Shaping a nanobody against an RCK domain protein

The target is an RCK N-terminal domain-containing protein, possibly just one domain of it, and the binder is a nanobody.

Target sequence: MIAIFTVGADEIRIKQMEKIAEAWGFAGKYMDSKILLNDAKKKRFNSVLVMDQEALDDNAKMELKNLGIEIIDFRNKKVLEKKIL

Starting nanobody: QVQLQESGGGLVQAGESLRLSCAASGGTLSSYAMGWFRQAPGKEREFVASINWSGDSTYAMDFVKGRFTISRDNSKNTLYLQMNSLKPEDTAVYYCAAGDFDGVPVSRSLYDYWGQGTQVTVSS

Modelled complex:
Amino acid sequence: MIAIFTVGADEIRIKQMEKIAEAWGFAGKYMDSKILLNDAKKKRFNSVLVMDQEALDDNAKMELKNLGIEIIDFRNKKVLEKKIL
Amino acid sequence: QVQLQESGGGLVQAGESLRLSCAASGGTLSSYAMGWFRQAPGKEREFVASINWSGDSTYAMDFVKGRFTISRDNSKNTLYLQMNSLKPEDTAVYYCAAGDFDGVPVSRSLYDYWGQGTQVTVSS
Repeated sequence: MIAIFTVGADEIRIKQMEKIAEAWGFAGKYMDSKILLNDAKKKRFNSVLVMDQEALDDNAKMELKNLGIEIIDFRNKKVLEKKIL
Repeated sequence: QVQLQESGGGLVQAGESLRLSCAASGGTLSSYAMGWFRQAPGKEREFVASINWSGDSTYAMDFVKGRFTISRDNSKNTLYLQMNSLKPEDTAVYYCAAGDFDGVPVSRSLYDYWGQGTQVTVSS
């Protein structure tokens, strides 16, 4: 399952991110990194879709990595093509 | 162990409003994310809306946006769904659910406690 982190995304991009998450098992939508990290520690999703990597600060990225959670950049076409299919 | 019971369902005409309630017993809702799901005859149970533990963040599916409002009153240990501008396609059994999440979970697999459901029937 995948969560989406919508900071920095407009309404059109958020809807595109939601469509991607639906194909993967949509865990939930987050706009706060502390709330995202608290739920990530429950280990019921393994990926987070972000608008770009700068949407998460370095501490948040490190904590997600330590939890074994993949950070997927919405703008990385190669990764998105793999995940969508 | 938390137990959930929906109420407020019934028969209404298209364009009317209805408010569903979900009361909890055996535990407090204040530590749970809450959601509403619905199931029409012959269909799978589908997500409608969710609300975080404090009630300050919500998420709703596009098919109900602008018509349905999820809310909660932690002092009354109760979840609500205000349903406005009801349509015949809103006819379903409505379920409340609770999950151990700080955010607003969407997938039904993230909800651990479920009510028995309340029937909503919207006639033309």

Numbering runs sequentially along each chain. The target's site includes a strand (Gly28 to Tyr30), helical residues (Glu18, Glu22, Ile35, Asn38, Asp39, Lys42) and loop residues such as Met1, Phe26, Ala27 and Arg44.

All structures and outcomes here are computed, and none has been tested experimentally. Each trial alters the working design, the best nanobody so far, and is compared with it.

Problem. Is Ala33Gly/Ser57Ala/Asp102Leu predicted to strengthen or weaken the complex?

Solution. It strengthens the modelled complex greatly and becomes the working design. In CDR3, Asp102 hydrogen-bonds to target Asn38 and pairs with Lys42, but sits near the like-charged Asp39. Leu102 instead packs against target Ile35 and Asn38, keeping the backbone hydrogen bond to Asp39. Ala57 in CDR2 reaches target Met31, while position 33 stays out of contact. Binder Thr58 and Val104 gain backbone bonds to target Lys29, and Ser109 loses its bond to target Arg44. Trading repulsion for nonpolar packing plausibly helps, though no substitution is isolated.

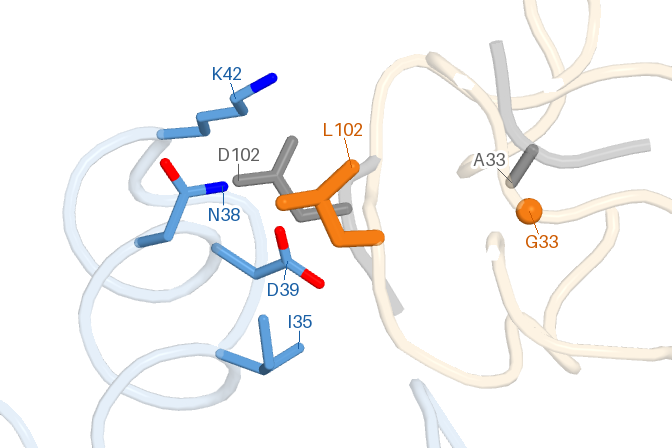
Asp102Leu and Ala33Gly, with old side chains gray, new ones orange, and target Ile35, Asn38, Asp39 and Lys42 blue. The close-ups each come from a single predicted structure, whose polar contacts are dashed; the discussion ignores those that don't recur across predictions.

Problem. Does Asn52Ser/Pro105Leu/Ser107Asn/Leu110Phe strengthen the binder's predicted hold?

Solution. Yes, predicted binding improves, and all four carry forward. Pro105 only grazes target Ala27 and Gly28, whereas Leu105 lies against Arg44, whose long side chain offers nonpolar surface. Phe110 keeps target Arg44 but releases Met1 and Ala27, Asn107 gives up target Met1 and Phe26, and position 52 remains out of contact. Binder Trp53 gains target Ile35, framework Lys65 pairs with target Glu18, Asp62 nears the like-charged target Glu22, and Phe101 loses its packing. The credit cannot be divided.

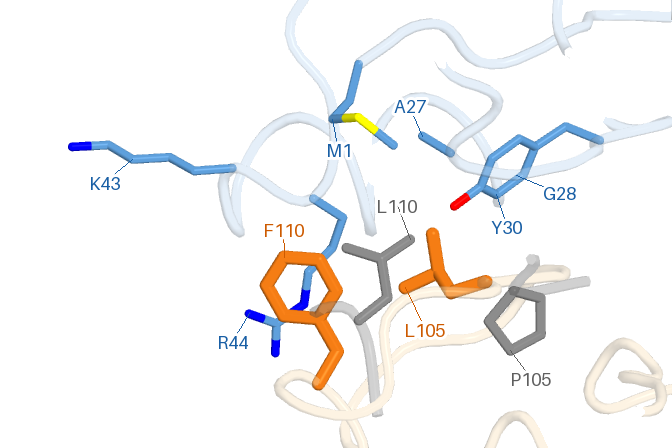
Leu110Phe and Pro105Leu near target Met1, Ala27 and Arg44.

Problem. Does Phe101Ile/Val106Gly/Phe110Ala hurt predicted binding?

Solution. Yes, badly, and no reliable pose emerges. Val106 rests on target Phe26 and Ala27, with a backbone bond to Ala27, and Phe110 covers target Arg44. Glycine and alanine probably strip away that packing. Phe101 makes only glancing contact.

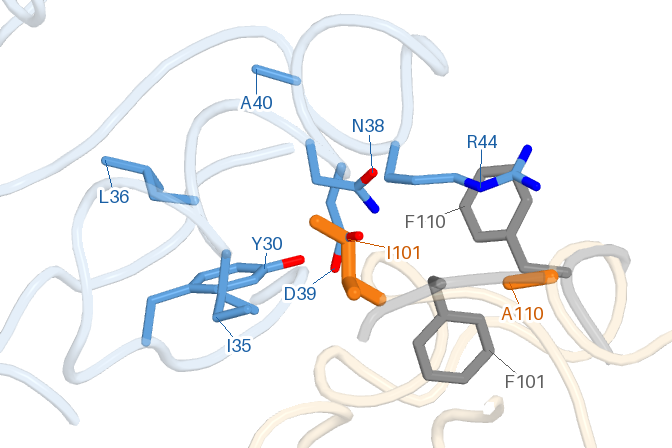
Phe101Ile and Phe110Ala laid onto the earlier pose, near target Asp39 and Arg44.

Problem. Is Leu29Ile a favourable change for predicted binding?

Solution. It is computed to be about neutral and is not kept. Neither side chain at this CDR1 position steadily touches the target.

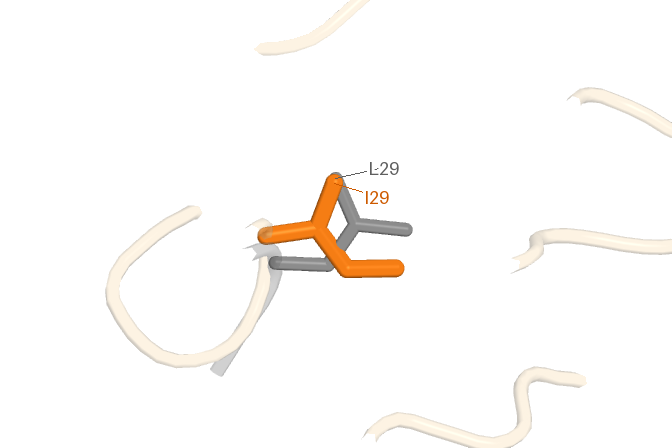
Leu29Ile, with no target residue close enough to draw.

Problem. Is Asp100Thr/Leu105Phe/Val106Leu/Phe110Tyr expected to strengthen or weaken the complex?

Solution. It weakens the modelled complex sharply, leaving the pose uncertain. Threonine cannot reproduce the salt bridge from Asp100 to target Lys42, and the other, larger side chains may crowd target Phe26 and Arg44.

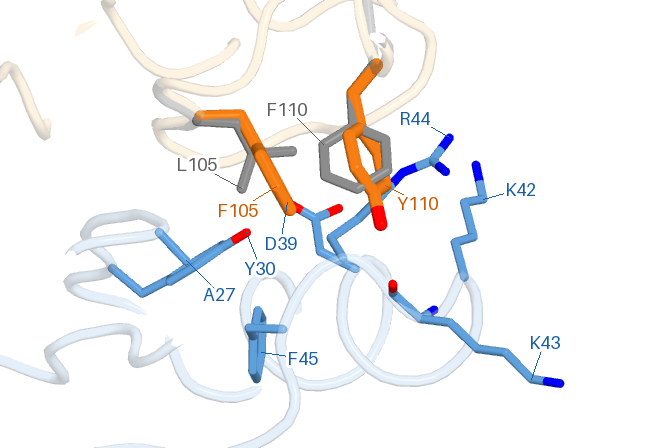
Leu105Phe and Phe110Tyr laid onto the earlier pose, near target Lys43 and Arg44.

Problem. Does Trp53Gly/Phe101Ile/Leu102Tyr/Leu105Trp tighten the modelled grip?

Solution. No, predicted binding falls steeply, with no dependable placement. Gly53 has no side chain to meet target Ile35, and rings may not fit where the leucines touch target Ile35, Asn38 and Arg44.

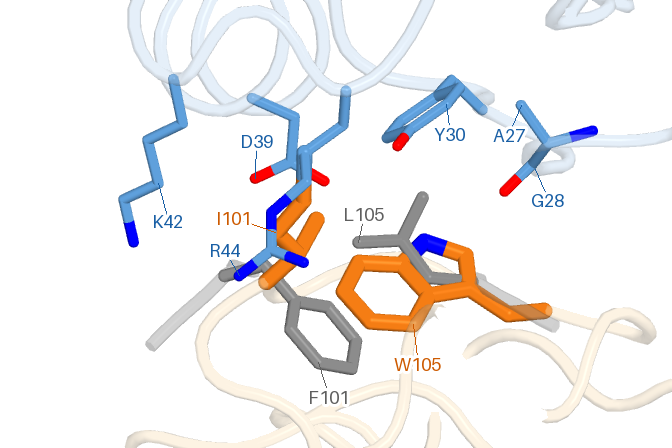
Leu105Trp and Phe101Ile near target Asp39, Lys42 and Arg44.

Problem. Does Trp53Val harm predicted binding?

Solution. No, it helps in the model and joins the working design. Trp53 in CDR2 packs against target Ile35, which valine merely brushes, while binder Ala57 now settles against target Lys29. Less bulk may let the loop sit better, though the contacts do not fully explain the gain.

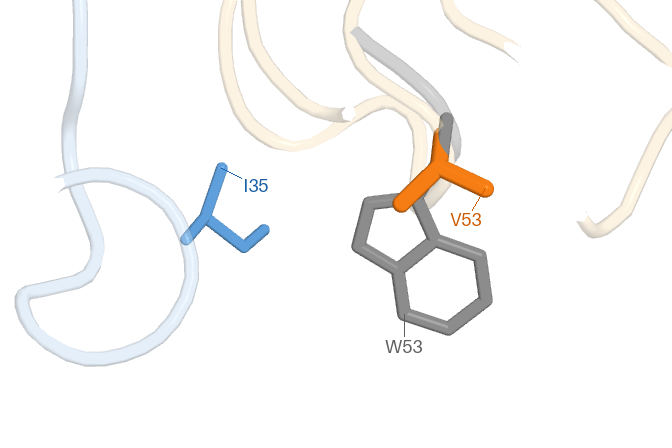
Trp53Val beside target Ile35.

Problem. Would Thr58Ser/Gly103Gln/Leu105His/Phe110Tyr be favourable for modelled binding?

Solution. No, it is predicted to be strongly unfavourable, and docking is uncertain. Thr58 and Gly103 make backbone bonds to target Lys29 and Asp39 respectively. Glutamine may lack room at 103, and more polar residues at 105 and 110 may pack less well on target Arg44.

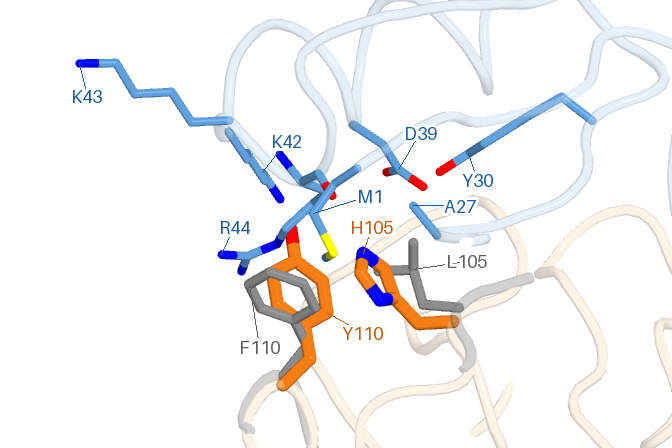
Leu105His and Phe110Tyr laid onto the earlier pose, near target Lys43 and Arg44.

Problem. Does Ala57Glu/Tyr59Thr/Val104His make the predicted complex stronger or weaker?

Solution. Much weaker, with no trustworthy model of the complex. Tyr59 packs on target Glu18 and Phe26 and hydrogen-bonds to Glu22, a span threonine probably cannot cover. Ala57 and Val104, both against target Lys29, also become larger and polar.

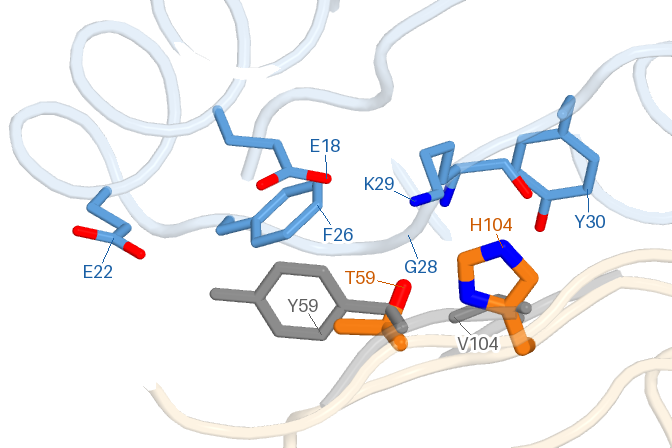
Val104His and Tyr59Thr near target Glu18, Glu22, Phe26 and Lys29.

Problem. Does Ser54Asn/Asp56Ser/Leu102Val/Gly103Tyr improve the computed hold?

Solution. No, predicted binding is far weaker and the pose unresolved. Ser54 scarcely meets target Ile35, and Ser56 removes a charge near target Asp32. Any relief is perhaps outweighed by shortening Leu102 and adding a ring where Gly103 meets target Asp39.

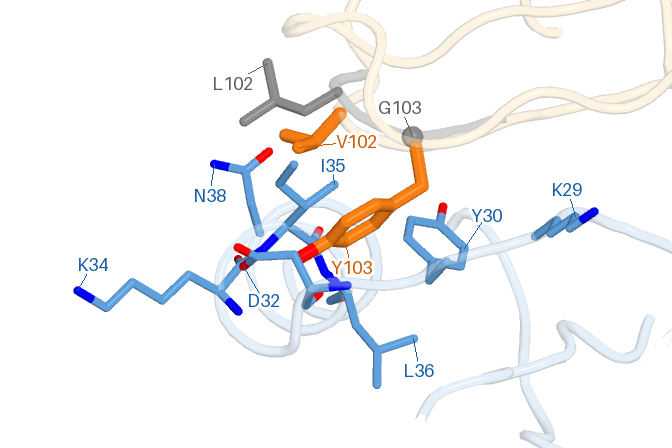
Gly103Tyr and Leu102Val laid onto the earlier pose, near target Tyr30, Ile35 and Asn38.

Problem. Is Gly103Ser expected to hurt binding?

Solution. Yes, predicted binding drops severely, and no convincing pose remains. Gly103 bonds to target Asp39 through its backbone. Since even serine fails here, the loop probably needs glycine's small size or its unusual backbone angles, which also fits the glutamine and tyrosine variants.

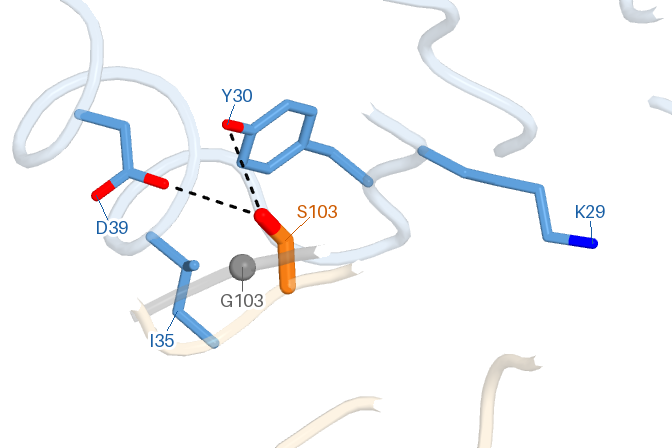
Gly103Ser near target Tyr30, Ile35 and Asp39.

Problem. Do the predictions favour Tyr59Arg/Val106Arg/Phe110Val?

Solution. No, the variant fares far worse and cannot be placed reliably. Arginine might seem suited to target Glu18 and Glu22, but Tyr59 and Val106 both pack on target Phe26, which likely prefers uncharged partners. Val110 also offers target Arg44 less surface.

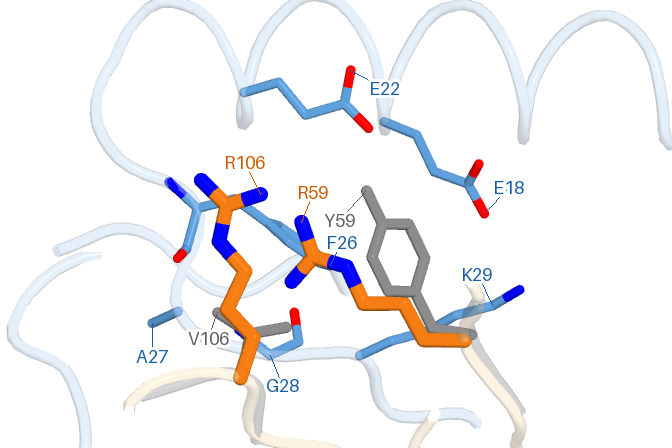
Tyr59Arg and Val106Arg laid onto the earlier pose, near target Glu18, Glu22 and Phe26.

Problem. Should Asp100Gln/Phe101Leu/Leu102Arg/Leu105Tyr strengthen or weaken the modelled complex?

Solution. It weakens it greatly in the prediction, leaving the arrangement in doubt. Gln100 lacks the charge that pairs with target Lys42, and Arg102 brings positive charge near that lysine in place of leucine's packing. Either could contribute.

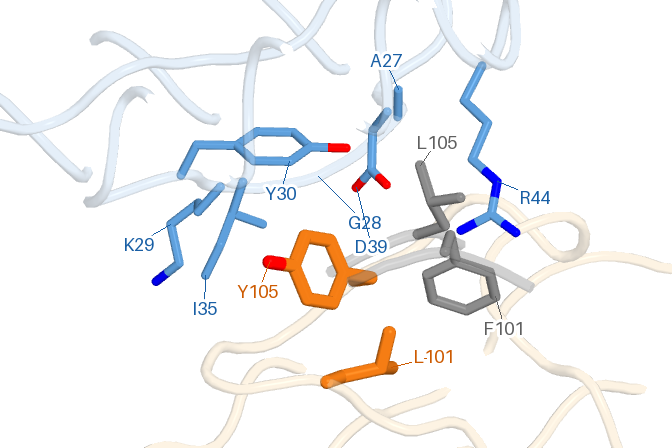
Leu105Tyr and Phe101Leu near target Ala27, Asp39 and Arg44.

Problem. Does Tyr59Met/Asp100Thr/Phe101Tyr/Leu102Trp strengthen predicted binding?

Solution. No, it is computed to be much weaker, without a credible pose. Met59 lacks the hydroxyl that bonds to target Glu22, Thr100 lacks the charge for target Lys42, and Trp102 may be too large beside target Ile35.

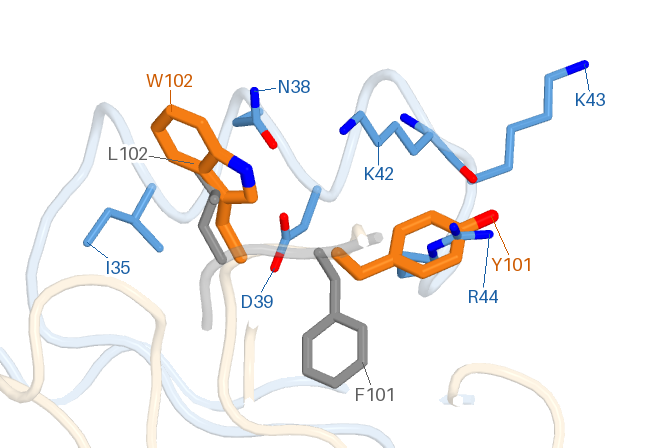
Leu102Trp and Phe101Tyr laid onto the earlier pose, near target Ile35, Asn38 and Asp39.

Problem. Does Asp56Thr/Leu102Phe/Leu105Gln damage modelled binding?

Solution. Yes, heavily, and the binder's placement is unclear. Removing the charge near target Asp32 does not rescue a variant that replaces both CDR3 leucines, whose packing on target Ile35, Asn38 and Arg44 is probably disturbed.

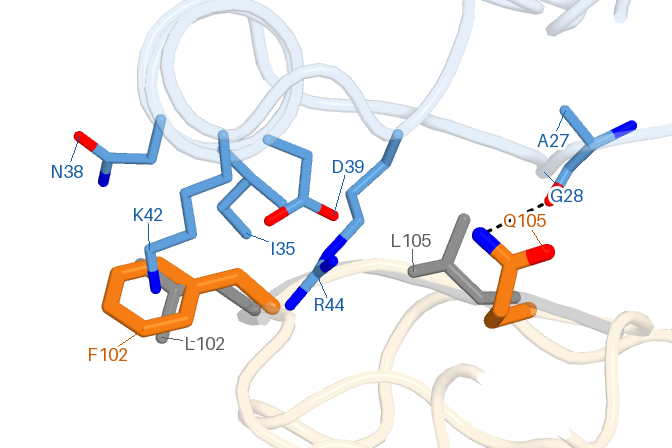
Leu102Phe and Leu105Gln near target Ile35, Asn38 and Arg44.

Problem. Is Leu102Ile a favourable substitution in the model?

Solution. No, it is predicted to be very unfavourable, with no secure pose. Isoleucine matches leucine in size and nonpolar character but branches closer to the backbone. The fit against target Ile35 and Asn38 therefore seems to depend on shape, consistent with the other replacements of Leu102.

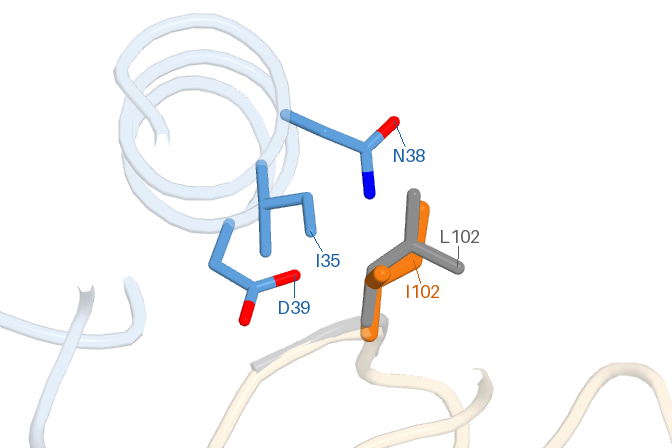
Leu102Ile near target Ile35, Asn38 and Asp39.

Problem. Is Asp56Gly/Ala57Val/Val104Ile/Phe110Leu predicted to strengthen or weaken the complex?

Solution. It weakens the modelled complex greatly, although a pose survives. Gly56 removes the repulsion with target Asp32, Leu110 touches target Met1, Ala27 and Arg44, and binder Asp62 and Asp112 gain salt bridges. However, positions 57 and 104 stop packing on target Lys29, though Ile104 keeps its backbone bond. Thr58 loses its bond to that lysine, and Tyr59 shifts toward it, away from target Glu22 and Phe26. The new contacts apparently cannot repay these losses.

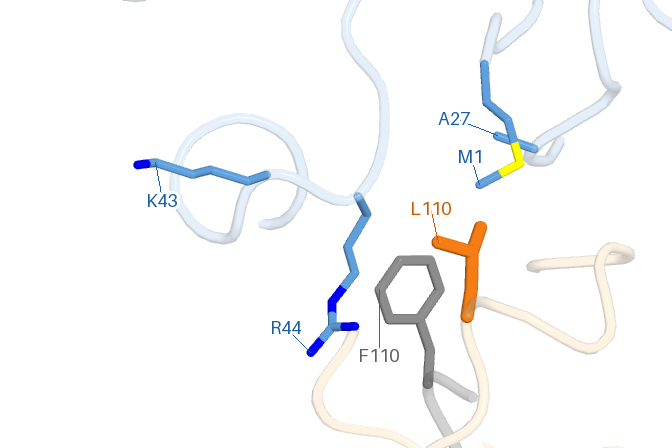
Phe110Leu near target Met1, Ala27, Lys43 and Arg44.

Problem. Does Asp100Glu/Leu102Ile/Val104Thr give a firmer predicted hold?

Solution. No, computed binding is far weaker, with no reliable pose. Glu100 lengthens the partner of target Lys42, and Thr104 adds polarity against target Lys29. Leu102Ile is already damaging alone, so the other two cannot be judged.

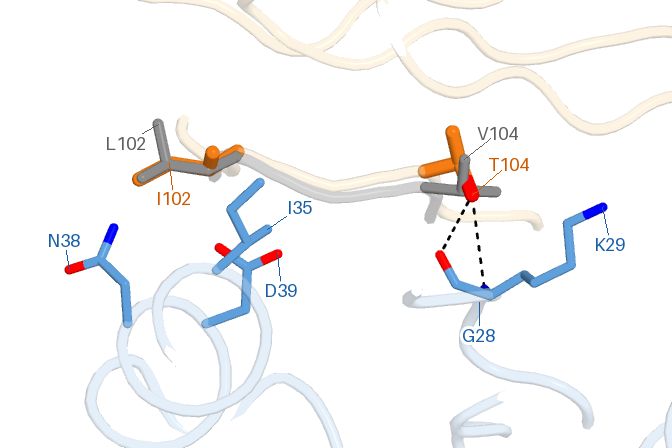
Leu102Ile and Val104Thr near target Lys29, Ile35 and Asn38.

The best design is Ala33Gly/Asn52Ser/Trp53Val/Ser57Ala/Asp102Leu/Pro105Leu/Ser107Asn/Leu110Phe. It has a confidently modelled interface and is predicted to bind far better than the starting nanobody.

Final nanobody: QVQLQESGGGLVQAGESLRLSCAASGGTLSSYGMGWFRQAPGKEREFVASISVSGDATYAMDFVKGRFTISRDNSKNTLYLQMNSLKPEDTAVYYCAAGDFLGVLVNRSFYDYWGQGTQVTVSS

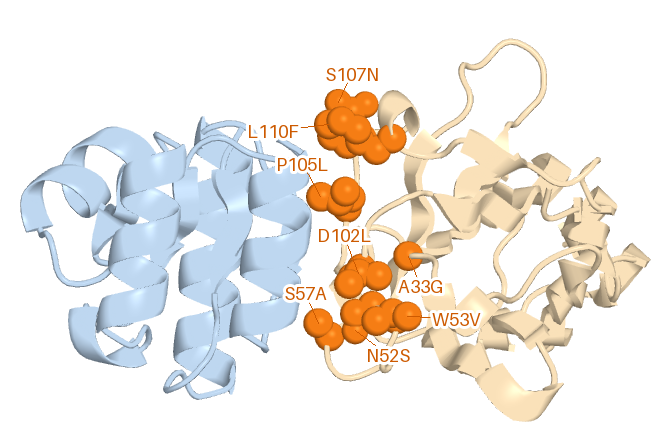
The final complex, with the target pale blue, the binder pale orange and side chains that differ from the start as orange spheres.

For this target, the predictions favour a closely fitted CDR3 supported by CDR2. The clearest preferences, each isolated by a single substitution, are leucine at 102 against target Ile35 and Asn38, glycine at 103 beside target Asp39, and valine over tryptophan at 53.

The remaining preferences are inferred from combined substitutions. They favour Asp100 for target Lys42, nonpolar Leu105 and Phe110 on target Arg44, and Val106 on target Phe26 and Ala27. Small Ala57 and Val104 pack on target Lys29, which also takes backbone bonds from Thr58 and Val104. Tyr59 supplies a ring and hydroxyl for target Phe26 and Glu22, and Lys65 pairs with target Glu18.

The predictions argue against any side chain at 103, a different shape at 102, losing the charge at 100, and added bulk or polarity at the snug nonpolar contacts.